# Side-chain changes in a minibinder against a fascin domain

The site on this fascin domain-containing protein, from the Terrabacteria group, posed a mixed chemical problem. Its strands presented aliphatic and aromatic side chains to be shielded from water, alongside backbone groups and polar loops that needed hydrogen-bond partners.

Target sequence: MPLVVGDLSGNFCGKAVGPILLHIDAKEYFKTYATKDGGTRMEVNGRAFVTVTTGRKSLVFNASGPGTVYFAHDGSLLSVVSRGQVFYIGTNGGLWVFEGHIVTDPAGNLVATTGHVTDVCALLS

Starting binder, 65 residues: MIIVDTKNGIAFLPEAQDEDDDKRYVFVSDEDGKVYKVLAEDVTISVDEDGEFTFDYDPSKAILI

The predicted pose of the binder on its target:
């Protein structure tokens, strides 16, 4: 069943927390630039808000903030630099908000981060 | 910016509009971690009960970032 940007539902914080509705209200834009080493720099701007609802609790997170994404020549993700906040949805669950610099390995795993990290699932339990 | 870490790699949500061609794209990675852009109209996004994302698209329509 195809899903469009908007409402997504699942056990994003595990079965014990129960179903969570993610409402995504976003309008973002990007522009790519070649880098001197043959890679790509992608500038992302605009607005993004995520409303997280479980049972009767509802929280709103601002994931707007300007961001820059760096890619190697072969398309591998090198890093994400965000001046705002990033809403992160993890494999096998987990919802996080972080601000600052994110470094990933070529598989996309979070290797390092600077700044503040909020455990959204903890706030919902 | 919304980032999803899936079993099939990383993706960026929601789709974003390219400032150069005014088209909307979803960004998805392959099994080797290489990121592509795919027209949003050509990607089906599914979420299962456990919150796991699947991005379905024709690889021939994917453009290396």
């Amino acid at each position: 069943m195809p899903l469009v940007v908007g409402d997504l539902s699942g056990n994003f914080c595990g079965k014990a927390v129960g179903p969570i509705l993610l409402h995504i209200d976003a309008k973002e834009y990007f522009k790519t630039y070649a880098t001197k080493d043959g890679g790509t720099r992608m500038e992302v701007n605009g607005r993004a808000f995520v409303t997280v609802t479980t049972g009767r609790k509802s929280l709103v997170f601002n994931a707007s903030g300007p961001g820059t994404v760096y890619f190697a020549h072969d398309g591998s993700l090198l890093s994400v630099v965000s001046r705002g906040q990033v809403f992160y949805i993890g494999t096998n669950g987990g919802l996080w908000v972080f601000e600052g610099h994110i470094v990933t390995d070529p598989a996309g795993n979070l290797v390092a981060t600077t700044g503040h990290v909020t455990d959204v699932c903890a706030l919902l339990s | 910016m919304i980032i999803v870490d899936t079993k099939n790699g990383i993706a960026f949500l929601p789709e974003a509009q390219d400032e150069d061609d005014d088209k909307r794209y979803v960004f998805v990675s392959d099994e080797d971690g290489k990121v592509y852009k795919v027209l949003a109209e050509d990607v089906t996004i599914s979420v299962d009960e456990d919150g796991e994302f699947t991005f379905d698209y024709d690889p021939s329509k994917a453009i290396l970032i």

All structures and binding outcomes were computational estimates, and none was measured.

In the starting model, the binder's first strand paired with the backbone of target F87 and I89, while its third ran along target E28 to F30. Each candidate was made from the best design so far, the incumbent, and compared with it.

## Q17W and Y25L

The prediction for Q17W with Y25L was unchanged binding, and the incumbent stayed. Binder W17 kept glutamine's backbone bonds to target E28 and F30, which need no particular side chain. The shorter binder L25 lost target F30 at no evident net cost.

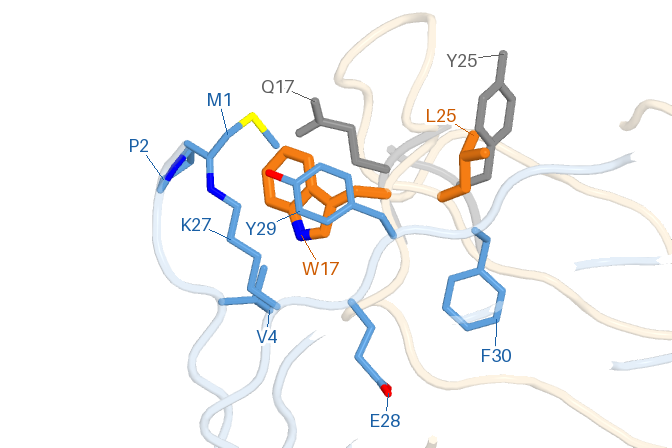
Q17W and Y25L near target E28, Y29 and F30, with old side chains gray, new ones orange and target residues blue. These views use one predicted model apiece and draw its polar contacts as dashes; only those that persist from model to model count as bonds in the text.

## D5E, K34A and I45P

If adopted, these changes were expected only to match the incumbent, which remained. Binder E5 kept the hydrogen bond to target Y88 and added one to T91. Binder A34 largely withdrew from target D74, while binder P45 met target L3, so gains and losses may have balanced.

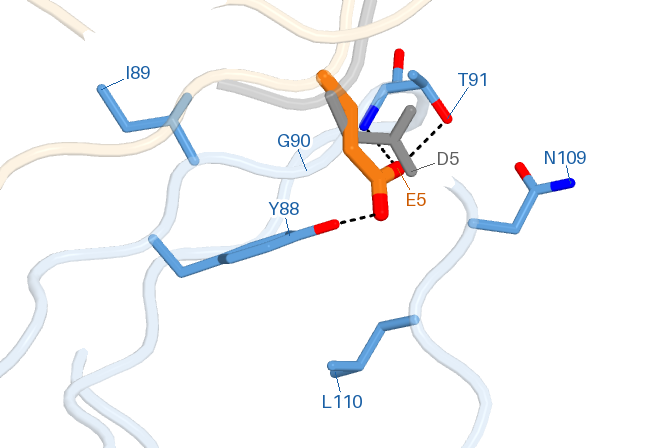
D5E beside target Y88 and T91.

## E52D and L64Q

This pair left predicted potency about equal and was not kept. Binder D52, though shorter than glutamate, still bonded to the backbone of target N92. Binder Q64 gave up leucine's contacts with target D74 and G75, suggesting that they contributed little.

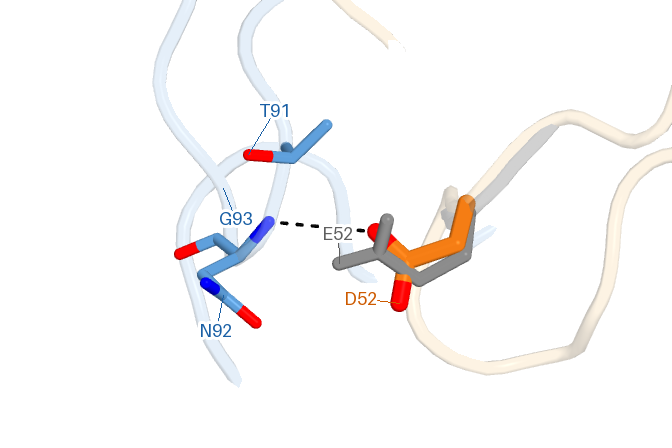
E52D beside target T91, N92 and G93.

## D18W, S46D and V47M

Computed binding fell sharply, and the candidate was discarded. The binder shifted, with its bulky W18 lying against target K27 and Y29 instead of F30. Binder M47 lost valine's hydrophobic contacts with target L8 and F12, while position 46 stayed out of contact. Either displacement could have mattered.

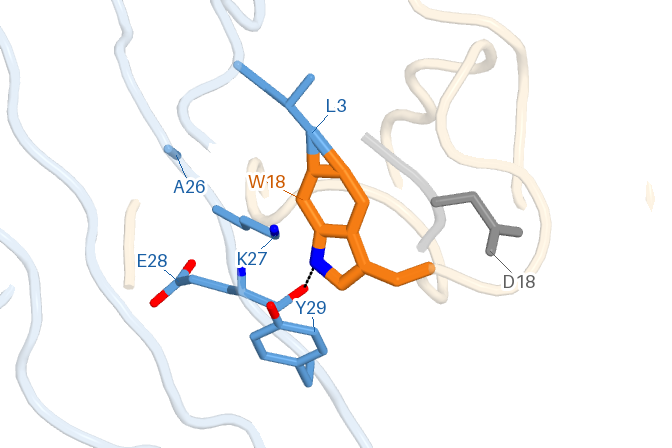
D18W near target K27 and Y29, with the old binder laid onto the new pose.

## I2S and D18W

Against this pair, the incumbent was predicted to remain much the better binder. The candidate could not be placed reliably, so its contacts were unknown. Small, polar serine would poorly replace binder I2 against target I24, V50 and F87, but D18W, shared with the previous candidate, was also suspect.

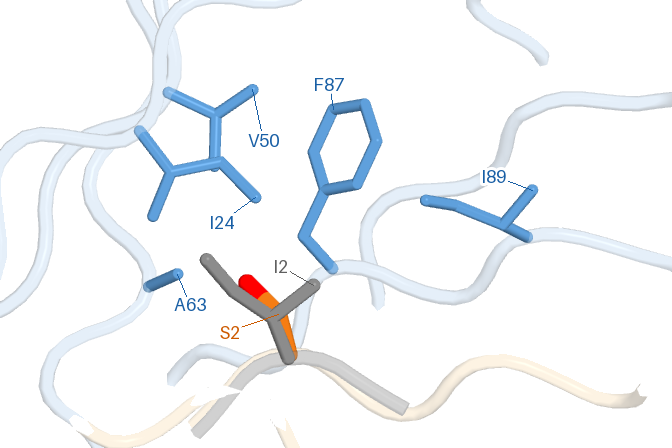
I2S with target I24, V50 and F87.

## D5K, E52N and I65M

These changes raised predicted potency and were carried forward. Binder K5 lost aspartate's hydrogen bond to target Y88, but its longer chain reached A107 and G108 and bonded to the A107 backbone. Binder N52 added a hydrogen bond to target N92, plausibly because amides can both donate and accept. Binder M65 still touched target F71. No single change could be credited.

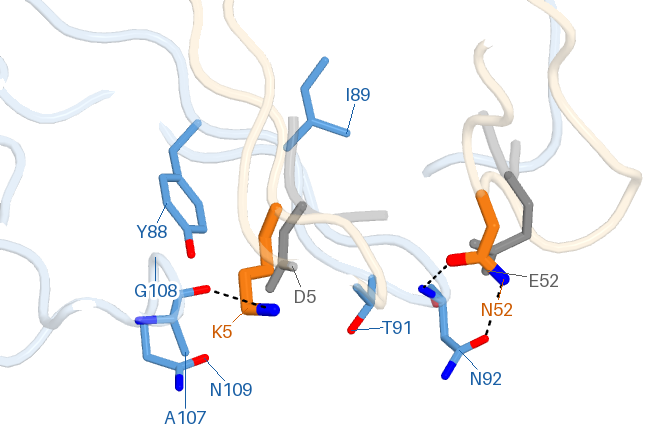
D5K and E52N near target Y88, N92 and A107.

## I3P and F27H

The call for this pair was weaker predicted binding, so it was dropped. Binder P3 still touched target V86 and Y88, but proline has no amide hydrogen, and the backbone bond to F87 disappeared. Binder H27 kept target F30 and M42, although its more polar ring may have suited them less.

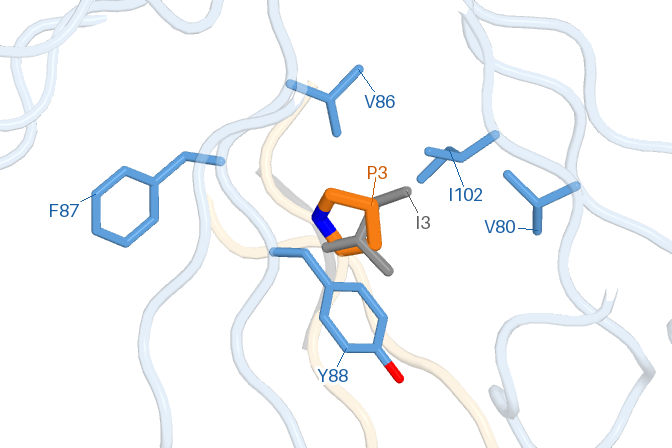
I3P beside target V86, F87 and Y88.

## F27Y, E41P and D42N

This candidate was expected to equal the incumbent and did not replace it. Binder Y27 met target F30 and M42 as phenylalanine had, suggesting room for the hydroxyl. Binder positions 41 and 42 made no lasting target contact before or after.

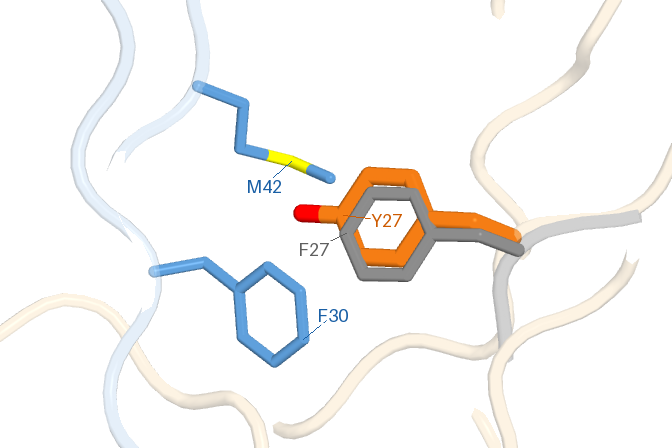
F27Y beside target F30 and M42.

## I3V, K34Q and F53Q

These changes lowered modelled potency and were set aside. The smaller binder V3 lost target V86, and polar Q53 lost target L8 and I89, retaining only F12. Reduced hydrophobic coverage probably outweighed the new bond from binder Q34 to the backbone of target D74.

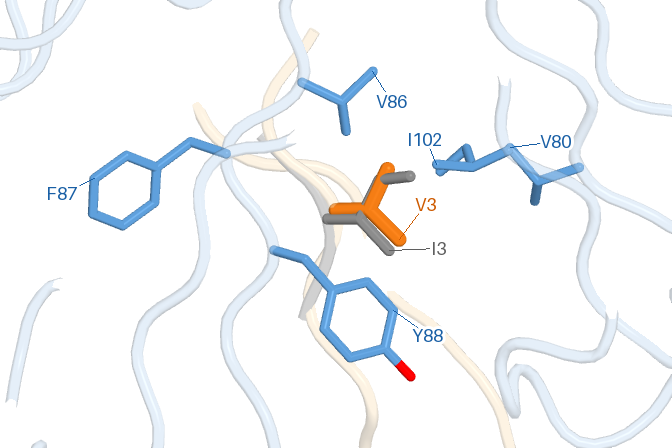
I3V beside target V86 and Y88.

## I3K and P14A

Predicted binding went down, and the incumbent stood. Binder K3 preserved isoleucine's contacts and added hydrogen bonds to target S82 and T104, while binder A14 lost proline's contacts with target V5, I24 and A26. That loss, or the cost of a charge beside hydrophobic residues, may have been responsible.

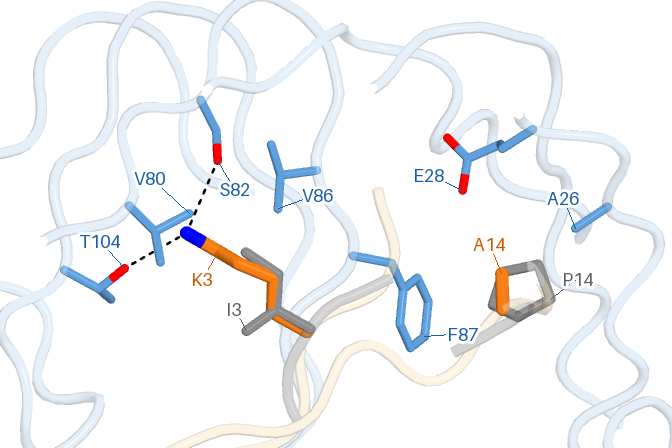
I3K and P14A near target A26, S82, V86 and T104.

## K5P, S46T and M65Q

Had these changes been kept, predicted binding would have fallen far below the incumbent's. Binder P5 touched target I89 but lost the backbone bond to it, along with lysine's reach to A107 and G108. Interrupted strand pairing was a likely cause, although binder Q65 also lost a backbone bond to target T40. Binder T46 remained uninvolved.

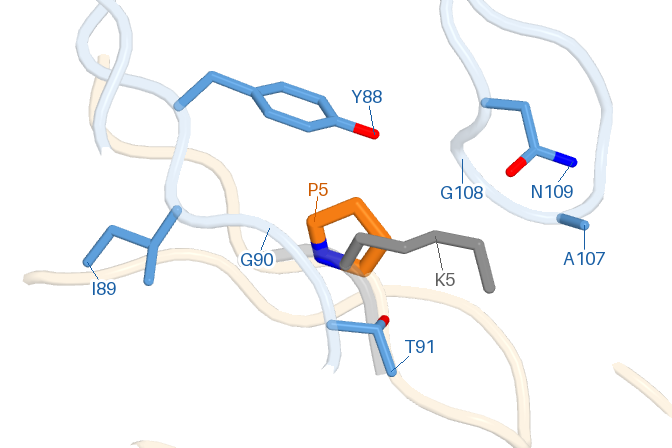
K5P near target I89, A107 and G108.

## P14D and G33D

This pair made the binder more potent in the prediction and became part of the incumbent. Binder D14 left target V5, I24 and A26 for E28, an ordinarily unfavorable meeting of like charges. Binder D33, like glycine before it, only grazed the target. Elsewhere, binder F12 gained target M42 and binder A16 regained target E28, but the contacts did not clearly explain the improvement.

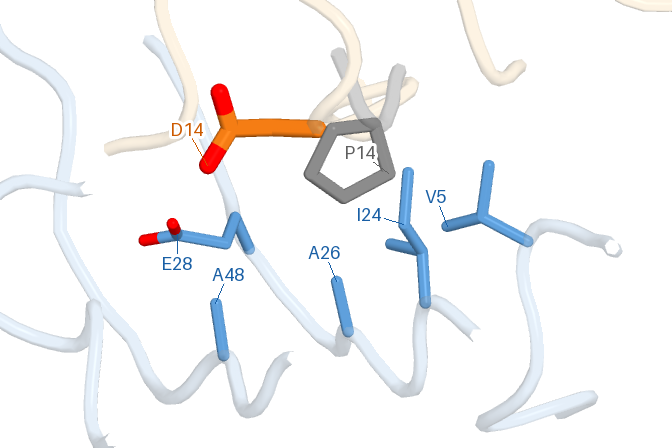
P14D near target V5, I24, A26 and E28.

## M1L, D14L and E19Y

The computed verdict was weaker binding, and the changes were dropped. Binder L1 kept its strand pairing but lost target G67. Binder L14 exchanged target E28 for V5, and binder Y19 lost the backbone bond to target F30, as did binder Q17. Poorer pairing there may have outweighed any relief from charge repulsion.

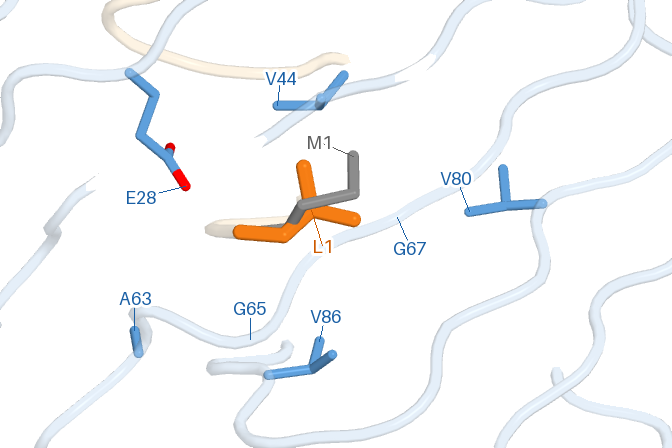
M1L near target E28, V44 and G67.

## M1L, E19R and I45W

With these changes the incumbent was matched in predicted binding, and it stayed. Binder L1 behaved as before, and W45 touched target L8 as isoleucine had. Binder R19 kept the backbone bond to target F30 and bonded to N45. This suggested that the preceding decline owed more to D14L or E19Y than to M1L.

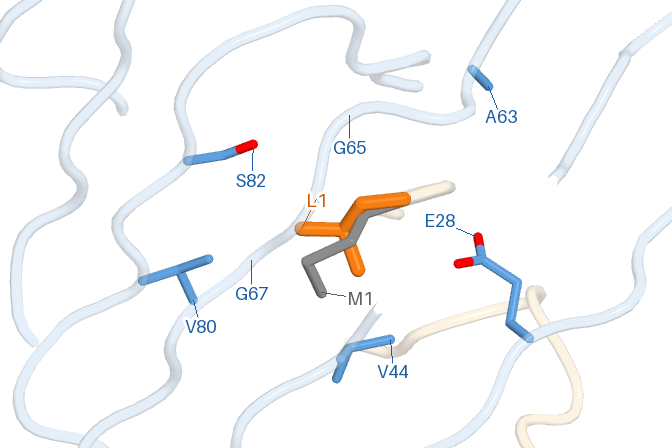
M1L near target V44, A63 and G65.

## D14E, Q17E and V35A

This candidate was modelled as less potent and was not retained. Binder E14 reached target F30 and V44 but remained near the negative E28. Binder E17 added another acid nearby and lost its backbone bond to target E28, while the smaller binder A35 lost target L77. Each could have contributed.

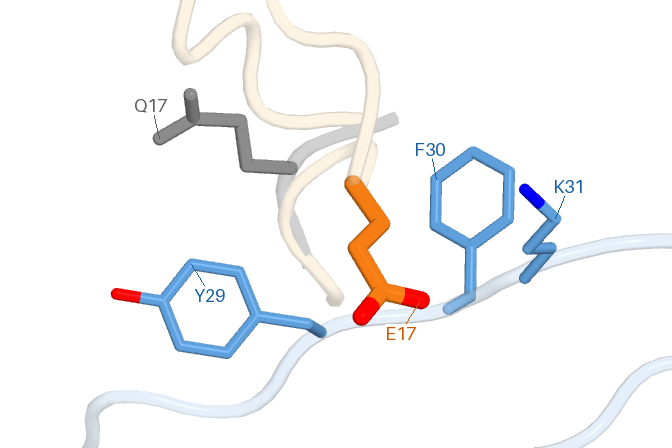
Q17E beside target Y29, F30 and K31, with the old binder laid onto the new pose.

## K5Q, I10R and N52S

The prediction was a large drop in binding, leaving the incumbent in place. Binder Q5 bonded to target Y88, T91 and N109 but left A107 and G108. Binder R10 lost isoleucine's hydrophobic contact with target L77, and the short S52 no longer reached target N92. The new hydrogen bonds apparently did not compensate.

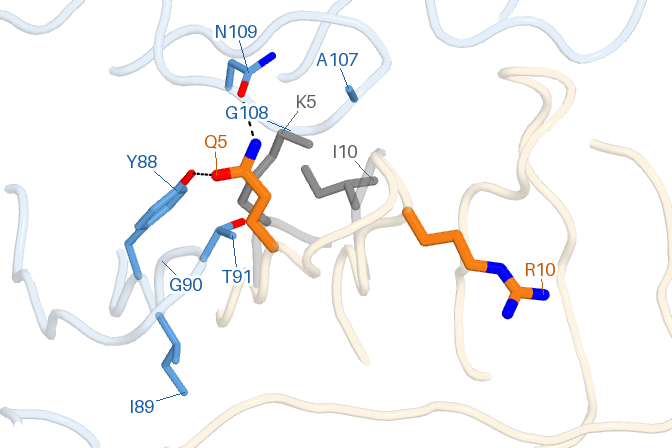
K5Q and I10R near target Y88, T91, A107 and N109.

## D14F, N52K and F53V

Set against these changes, the incumbent remained the better predicted binder. Binder F14 removed the like charge beside target E28 and reached V44. However, binder K52 lost the hydrogen bonds to target N92, and V53 lost target L8 and I89, as glutamine had there. Those losses plausibly dominated.

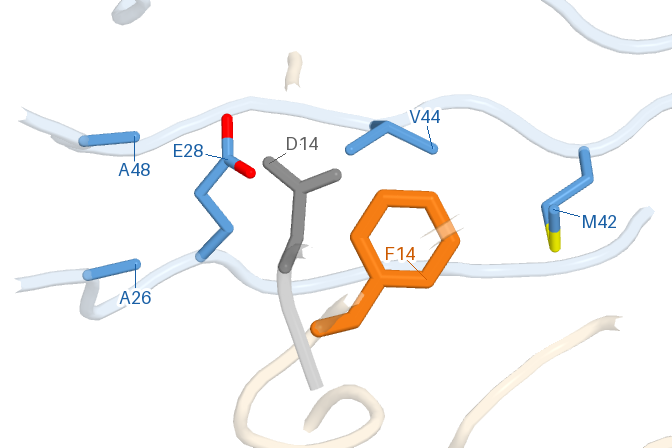
D14F near target E28 and V44.

## What the target wanted from a binder

The best design carried D5K, P14D, G33D, E52N and I65M, and was predicted to bind far better than the start.

Final sequence: MIIVKTKNGIAFLDEAQDEDDDKRYVFVSDEDDKVYKVLAEDVTISVDEDGNFTFDYDPSKAILM

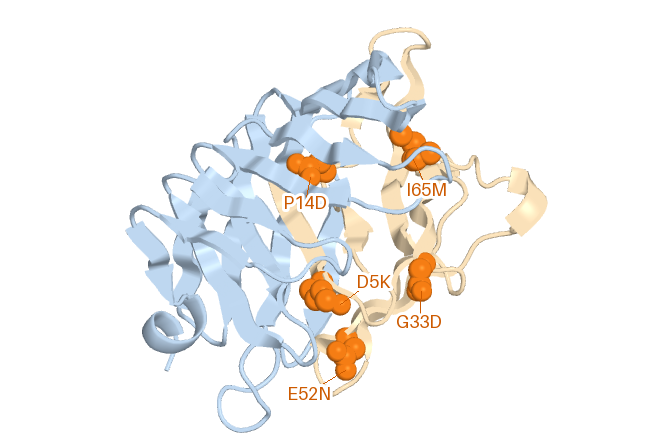
The final complex, with the target pale blue, the binder pale orange and side chains that differ from the start as orange spheres.

Its confidently modelled interface combined strand pairing with hydrophobic coverage, though the grouped changes left each positional preference an inference. The predictions favored intact backbone bonds from binder positions 1, 3 and 5 to target F87 and I89, and from 17 and 19 to target E28 and F30. They favored substantial aliphatic side chains at binder 2, 3, 10, 35 and 47, phenylalanine or tyrosine at 27, and phenylalanine at 53 spanning target L8, F12 and I89.

At the polar margins, they favored binder K5 reaching target A107 and binder N52 bonding to target N92. Aspartates at binder 14 and 33 were favored together, for unclear reasons. The predictions argued against proline in the binder's first strand, tryptophan at 18, and smaller or polar replacements for its hydrophobic anchors, even when new hydrogen bonds formed.